# Tuning a minibinder against a Seinonella peptonophila protein

The target is the Metanogen output domain-containing protein from Seinonella peptonophila.

Target sequence: MNTFSLRNYDTLTIEILDTVVKHLGQQELKKILISMTESRVREWESRLLGLSLSEKIVALKEVYSTNDTFMEIEDTDDSLKLIEHNCPFYNIAMEQPILCSVTVSVLTRLLGYQVIREKSFQNGDERCVFRVLQDHPIDPDTYRFSEEHEPPKF

Starting binder: MRRSRRSYEDIIRLARRAAELARDSVSPFFVRFLLQLIEELIERADSEEVQEKLRRYARDFAEILRRSQ

This is the structural model for those sequences.
Amino acid sequence: MNTFSLRNYDTLTIEILDTVVKHLGQQELKKILISMTESRVREWESRLLGLSLSEKIVALKEVYSTNDTFMEIEDTDDSLKLIEHNCPFYNIAMEQPILCSVTVSVLTRLLGYQVIREKSFQNGDERCVFRVLQDHPIDPDTYRFSEEHEPPKF
Amino acid sequence: MRRSRRSYEDIIRLARRAAELARDSVSPFFVRFLLQLIEELIERADSEEVQEKLRRYARDFAEILRRSQ
Repeated sequence: MNTFSLRNYDTLTIEILDTVVKHLGQQELKKILISMTESRVREWESRLLGLSLSEKIVALKEVYSTNDTFMEIEDTDDSLKLIEHNCPFYNIAMEQPILCSVTVSVLTRLLGYQVIREKSFQNGDERCVFRVLQDHPIDPDTYRFSEEHEPPKF
Repeated sequence: MRRSRRSYEDIIRLARRAAELARDSVSPFFVRFLLQLIEELIERADSEEVQEKLRRYARDFAEILRRSQ
């Protein structure tokens, strides 16, 4: 894995996002993220139709593998978690935390249950952990882009 | 109104540099993200000239993604 190339992309992407905010404003960036969320849901929604929650997660993990990311599924009696060991947007999300709202919103809508970021690099954790709240079903037809859920603070 | 083309000149310059770097990328995740972002910026640009420049780079990103499949 070439960490040198990944760093160059992170820096450039951060500069592009900062330039969008500087010249177009934060509200325009939000509109862009809403549109990107819709595009991602539209891309995958039909492929997941009729699948159980477990089947959807396996399908999404397979997509993540083909894009050279590492996602682990932790399914215990008490919780269902998606764990990203090598987040490709790590440095970008540190500078623009609203980017994680795209991932949370897409997962929530595709899985049909509220997803939250339980652990994150921004809070000093070793990895990002997305918890699927199976006691909080959502209606994917009425769910909208959800800006950042409050991260755990100590 | 006074949305000048200078507000997009910085974005265009950065998109060009991103396209140059994308030829060396080992991860399509970044290229896909940048393509989506540039496509949204094209729709919001207030100048046909800016749109044309951004479309050129969007085509570069799309081609890179096709080759990585």

Every structure and every effect on binding here is a computational prediction, not a measurement.

## The binder's N-terminus, central loop and second helix

Problem: In the starting binder, Arg3 only grazes target Leu24, and Gln36 rests on target Met36. Can the R3F, Q36K variant out-bind it?

Solution: Yes, by a wide predicted margin, and it becomes the current lead. Phe3 packs against target Leu24, while Lys36 keeps the Met36 contact. Covering a leucine with a greasy ring plausibly helps, but either mutation could be responsible.

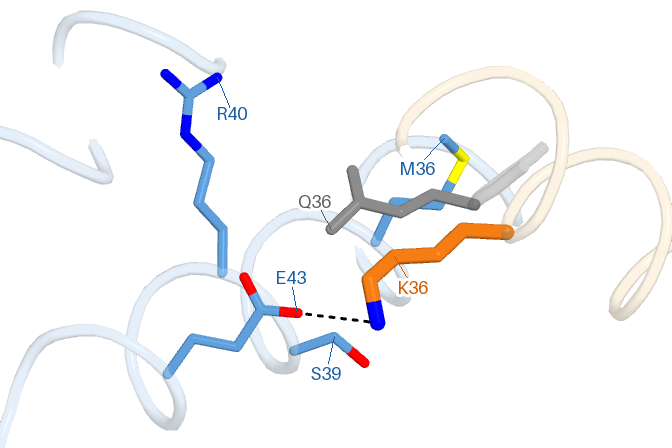
Q36K near target Met36, Arg40 and Glu43, with the old side chain gray, the new one orange and target residues blue. These views use one predicted model apiece and draw its polar contacts as dashes; the discussion ignores those that don't recur across predictions.

Problem: Binder Phe30 nestles among target Leu6, Tyr9, Pro88 and Ile92, and Leu34 touches target Tyr9. What's the verdict on F30Y with L34T?

Solution: Unfavorable: much weaker predicted binding. Tyr30 hydrogen-bonds to target Asp10 and the Pro88 backbone but loses Ile92, and Thr34 hydrogen-bonds to target Tyr9. The binder's central loop loses its backbone bonds to that tyrosine. The new polar contacts apparently cannot repay the disruption.

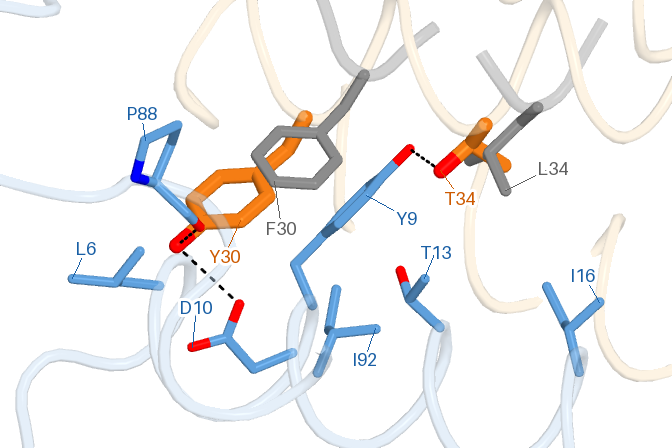
F30Y and L34T among target Leu6, Tyr9, Asp10, Pro88 and Ile92.

Problem: In the binder's central loop, Ser25 hydrogen-bonds to target Ser5 and makes a backbone bond with Tyr9, which Val26 merely brushes. What do S25N and V26Y do to target engagement?

Solution: Engagement is predicted to strengthen, and both mutations join the current lead. Asn25 packs on target Ser5 and keeps the backbone bond, while Tyr26 remains peripheral. Binder Pro28 now reaches target Asn67, so the loop may sit more snugly.

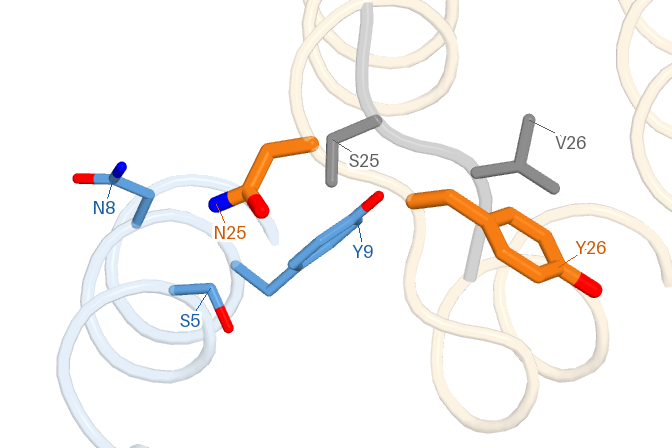
S25N and V26Y beside target Ser5, Asn8 and Tyr9.

Problem: Binder Tyr26 skims target Tyr9, and Phe30 fills the pocket lined by target Leu6, Tyr9, Pro88 and Ile92. How does binding shift, if at all, with Y26R and F30H?

Solution: Predicted binding shifts downward. Arg26 makes only glancing contacts. His30 hydrogen-bonds to target Asp10 and the Pro88 backbone but gives up Leu6 and Ile92. As with tyrosine, polar bonds seem a poor trade for hydrophobic packing, although Arg26 may share the blame.

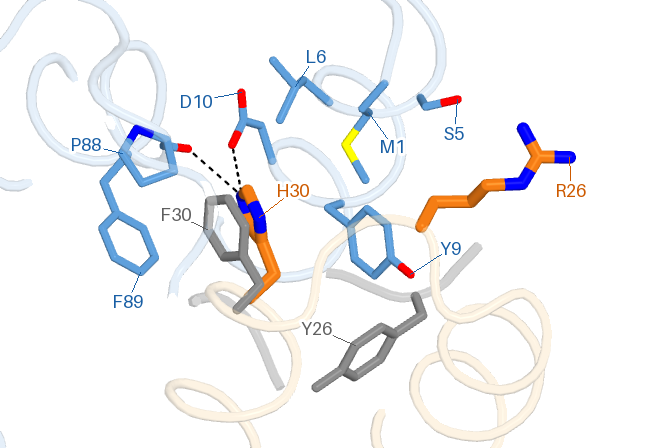
F30H and Y26R with target Ser5, Leu6, Tyr9, Asp10 and Pro88.

Problem: Binder Glu40 lies against target Ile32 and Met36 and hydrogen-bonds to Ser35. Should we expect E40D to boost binding?

Solution: No, expect essentially no change, so the lead keeps Glu40. The shorter Asp40 retains only target Ile32, suggesting that the Ser35 bond is dispensable.

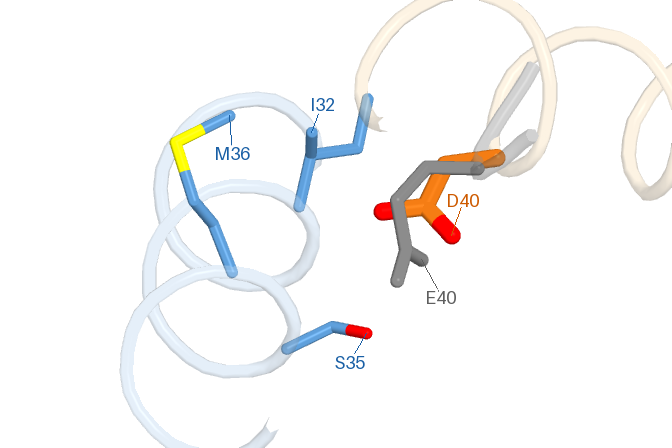
E40D facing target Ile32, Ser35 and Met36.

## Contacts along both helices

Problem: On the binder's first helix, Leu14 touches target Glu15, Ile16 and Thr19. On the second, Phe30 occupies the pocket by target Pro88. Can the L14I, F30L variant beat the current lead?

Solution: No, it is predicted to fall far short. Ile14 loses target Thr19, and Leu30 keeps only Tyr9. Being hydrophobic may not suffice at position 30, since leucine lacks the ring's reach, but both mutations shed contacts.

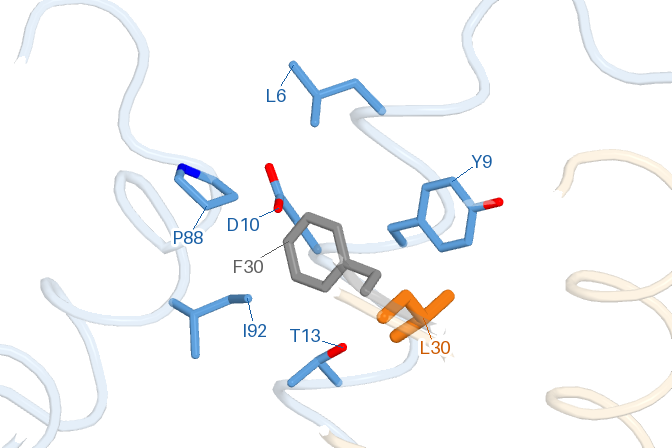
F30L with target Leu6, Tyr9, Pro88 and Ile92.

Problem: Binder Met1 packs against target Leu24 and Glu28, while Glu40 meets target Ile32, Ser35 and Met36. What's the verdict on M1D with E40V?

Solution: Unfavorable, with a large predicted loss. Asp1 finds no stable partner, perhaps repelled by target Glu28. Val40 touches all three old neighbors without the hydrogen bond. Since Asp40 also lacked that bond and tied, suspicion falls on Asp1 or on valine's poor fit in helices.

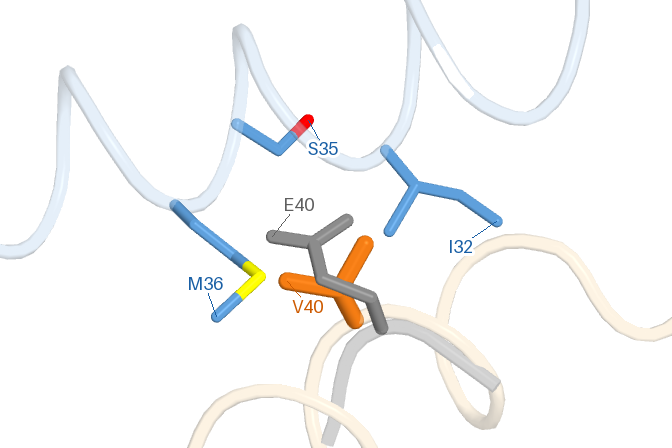
E40V against target Ile32, Ser35 and Met36.

Problem: Binder Phe3 covers target Leu24, and Leu41 sits on target Val20. What follows for engagement from F3W and L41F?

Solution: Probably no change, and the lead stands. Trp3 adds target Ile32 and Phe41 adds Ile16, but binder residues 33, 36 and 37 each lose a contact. The extra bulk seems to redistribute the packing without improving it.

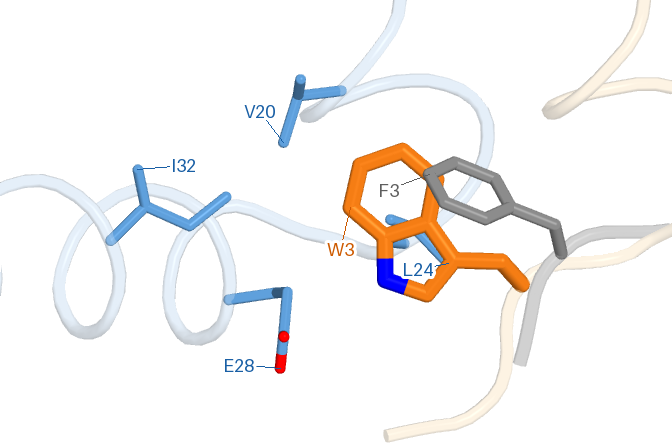
F3W near target Val20, Leu24, Glu28 and Ile32.

Problem: Binder Phe30 sits between target Tyr9 and Pro88, and Arg44 packs on target Ile32 while forming a salt bridge with Glu28. Which way, if any, do F30G and R44H move binding?

Solution: Sharply downward, by prediction. Gly30 leaves the pocket empty, and His44 keeps target Ile32 but loses the salt bridge. Either loss could hurt, and glycine may also loosen the helix.

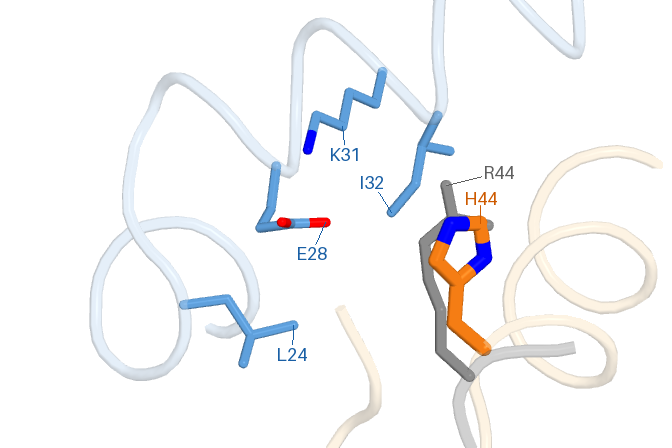
R44H beside target Glu28, Lys31 and Ile32.

Problem: Binder Phe33 spans target Thr13, Met36, Phe89 and Leu99. Should we expect a boost from F33V?

Solution: No, expect a decline. Val33 reaches only target Phe89. This mutation comes alone, so the loss is its own, most likely because a small side chain cannot bridge this broad, largely hydrophobic patch.

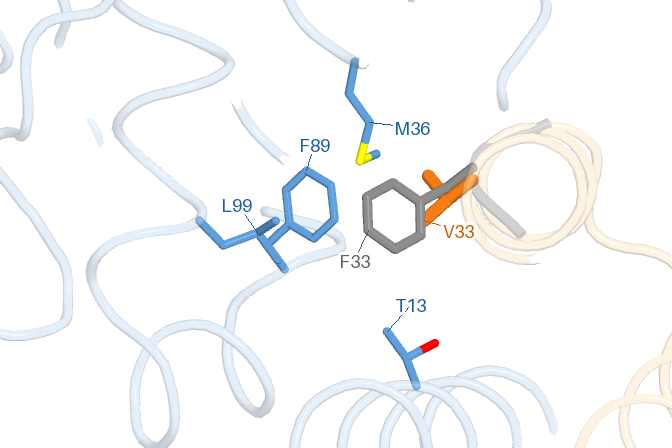
F33V with target Thr13, Met36, Phe89 and Leu99.

Problem: Binder Leu34 leans on target Tyr9, and Leu41 on target Val20. Can L34V with L41Q outdo the current lead?

Solution: No, predicted binding is far weaker, and the complex is too uncertain to read contacts from. Shortening one leucine and making the other polar could weaken both the interface and the binder's own core.

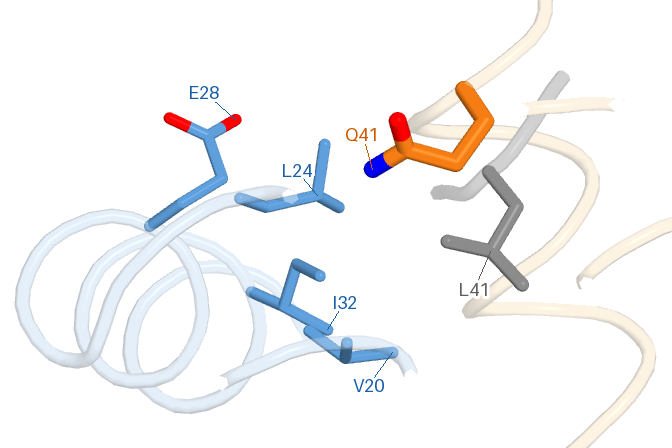
L41Q near target Val20, Leu24 and Ile32.

Problem: Binder Ser7 touches target His23, while Asn25 packs on target Ser5 and makes a backbone bond with Tyr9. What's the verdict on S7G with N25A?

Solution: Indifferent: no real predicted change, so neither is kept. Gly7 makes only faint contact. Ala25 loses target Ser5 but preserves the backbone bond, which may matter more than the side chain.

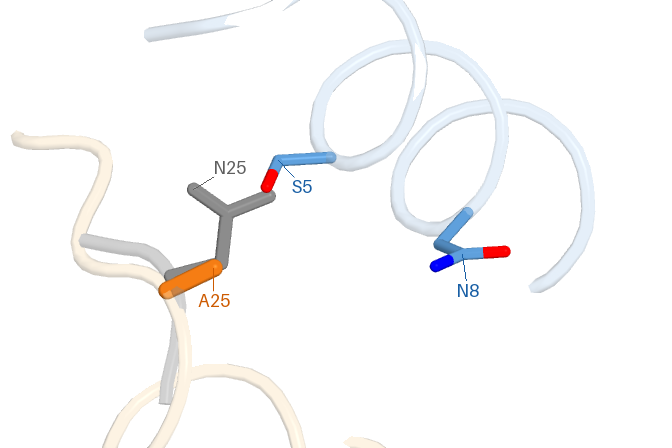
N25A beside target Ser5 and Asn8.

Problem: Binder Leu14 lies across target Glu15, Ile16 and Thr19, and Lys36 rests on target Met36. How do L14H and K36E affect engagement?

Solution: Engagement is probably much weaker. His14 loses target Thr19, as Ile14 did. Glu36 forms a salt bridge with target Arg40, but leaves Met36 and sits near the negative Glu43. Repulsion and poorer packing may outweigh the bridge.

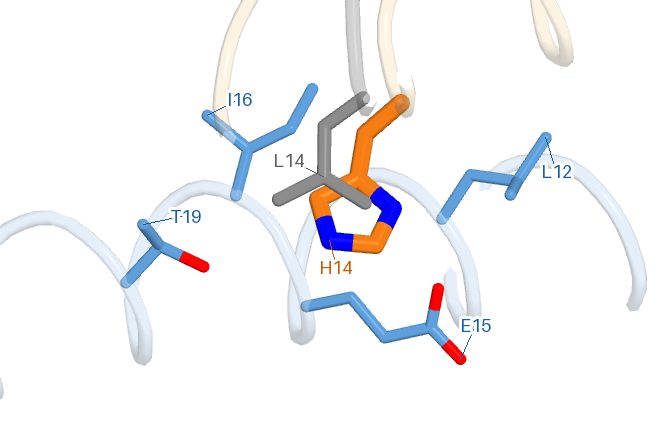
L14H against target Leu12, Glu15, Ile16 and Thr19.

Problem: Binder Phe29 packs on target Pro88 and Phe89, and Leu37 on target Ile16 and Met36. Does binding shift with F29Y and L37H?

Solution: It shifts far downward in the prediction, with no reliable binding arrangement. Both mutations bring polar groups to hydrophobic surfaces, a plausible cause, though no contacts are available to support it.

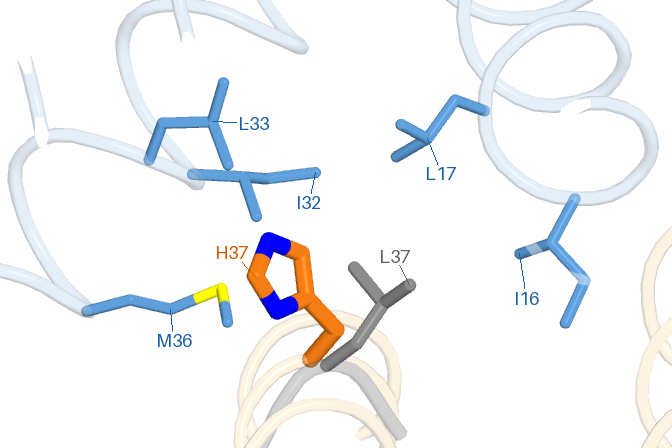
L37H, laid onto the earlier design's pose, among target Ile16, Leu17, Ile32 and Met36.

## Around target Tyr9, Leu12 and Ile16

Problem: Binder Ala18 touches target Leu12, and Glu40 contacts target Ile32, Ser35 and Met36. Should we expect A18E with E40D to help?

Solution: No, expect a steep decline, and the binder's placement becomes uncertain. E40D alone was neutral, which points to A18E. A larger, charged side chain probably fits badly against target Leu12.

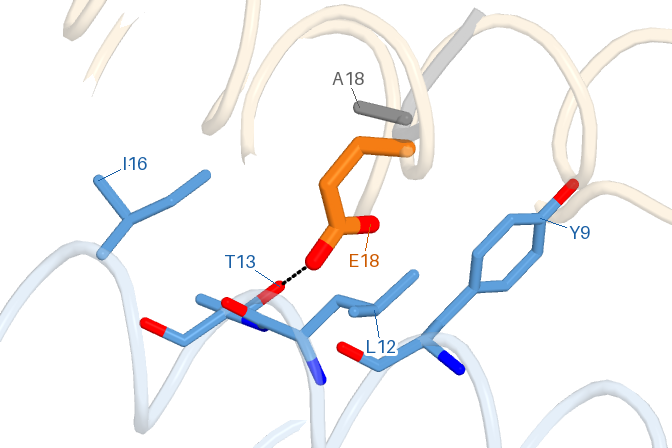
A18E near target Tyr9, Leu12, Thr13 and Ile16.

Problem: Binder Leu34 touches only target Tyr9. Can the L34Y variant out-bind the current lead?

Solution: Yes, the prediction says it can, and it becomes the current lead. Tyr34 packs on target Tyr9, Thr13 and Ile16 and hydrogen-bonds to Thr13. Neighboring binder residues give up some contacts, but the ring appears to fill space that leucine left open, with a partner waiting for its hydroxyl.

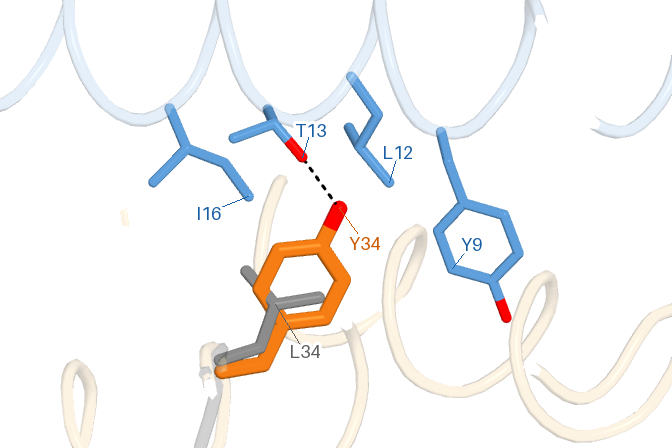
L34Y against target Tyr9, Thr13 and Ile16.

Problem: Binder Ala18 now only grazes target Leu12, as Ala22 does target Tyr9. What's the verdict on A18L with A22P?

Solution: Unfavorable: far weaker predicted binding. Leu18 packs on target Leu12 and Ile16, but Pro22 has no lasting contact, and binder Asn25 lets go of target Ser5. Proline may distort the end of the first helix, or leucine may crowd the site.

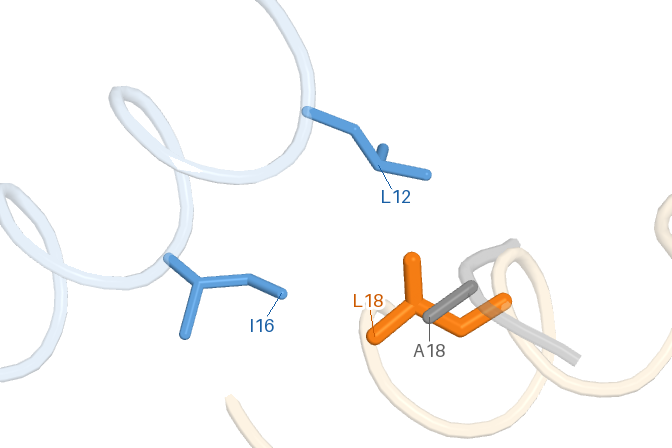
A18L beside target Leu12 and Ile16.

## What this target wants from a binder

The best design overall carries R3F, S25N, V26Y, L34Y and Q36K. It is predicted to bind far better than the starting binder, with a confidently modelled interface.

Final binder: MRFSRRSYEDIIRLARRAAELARDNYSPFFVRFYLKLIEELIERADSEEVQEKLRRYARDFAEILRRSQ

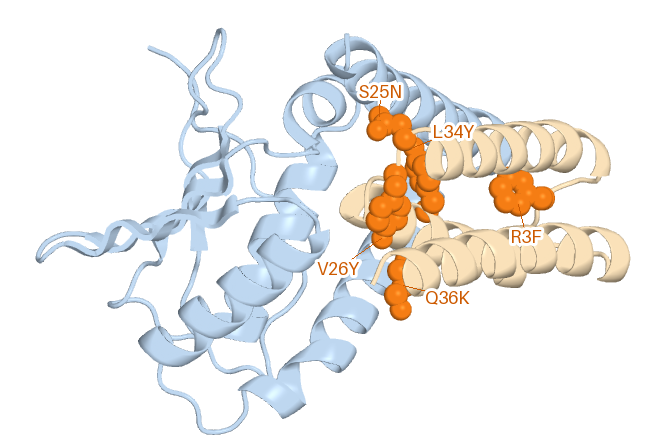
The whole final complex, with the target pale blue, the binder pale orange and side chains that differ from the start as orange spheres.

The predictions favor a row of aromatics on the binder's second helix: Phe29 and Phe30 by target Pro88, Phe33 against target Met36 and Phe89, and Tyr34 across target Tyr9, Thr13 and Ile16. Single mutations support the large rings at 33 and 34. Every replacement of Phe30 fared worse, though always alongside another mutation.

Around that row, paired mutations suggest keeping hydrophobic side chains at binder positions 1, 3, 14, 37 and 41, a small one at 18, lysine at 36 and Arg44 opposite target Glu28. The central loop's backbone bonds to target Tyr9 also look worth preserving, while positions 7 and 25 tolerate smaller residues and 40 accepts either acid.

The predictions discourage shrinking the aromatics, placing charge against target Leu12, and putting proline or glycine into the helices near the main contacts. They also discourage trading hydrophobic packing for hydrogen bonds: the polar group that accompanies a clear gain on its own, Tyr34's hydroxyl, arrives with extra packing.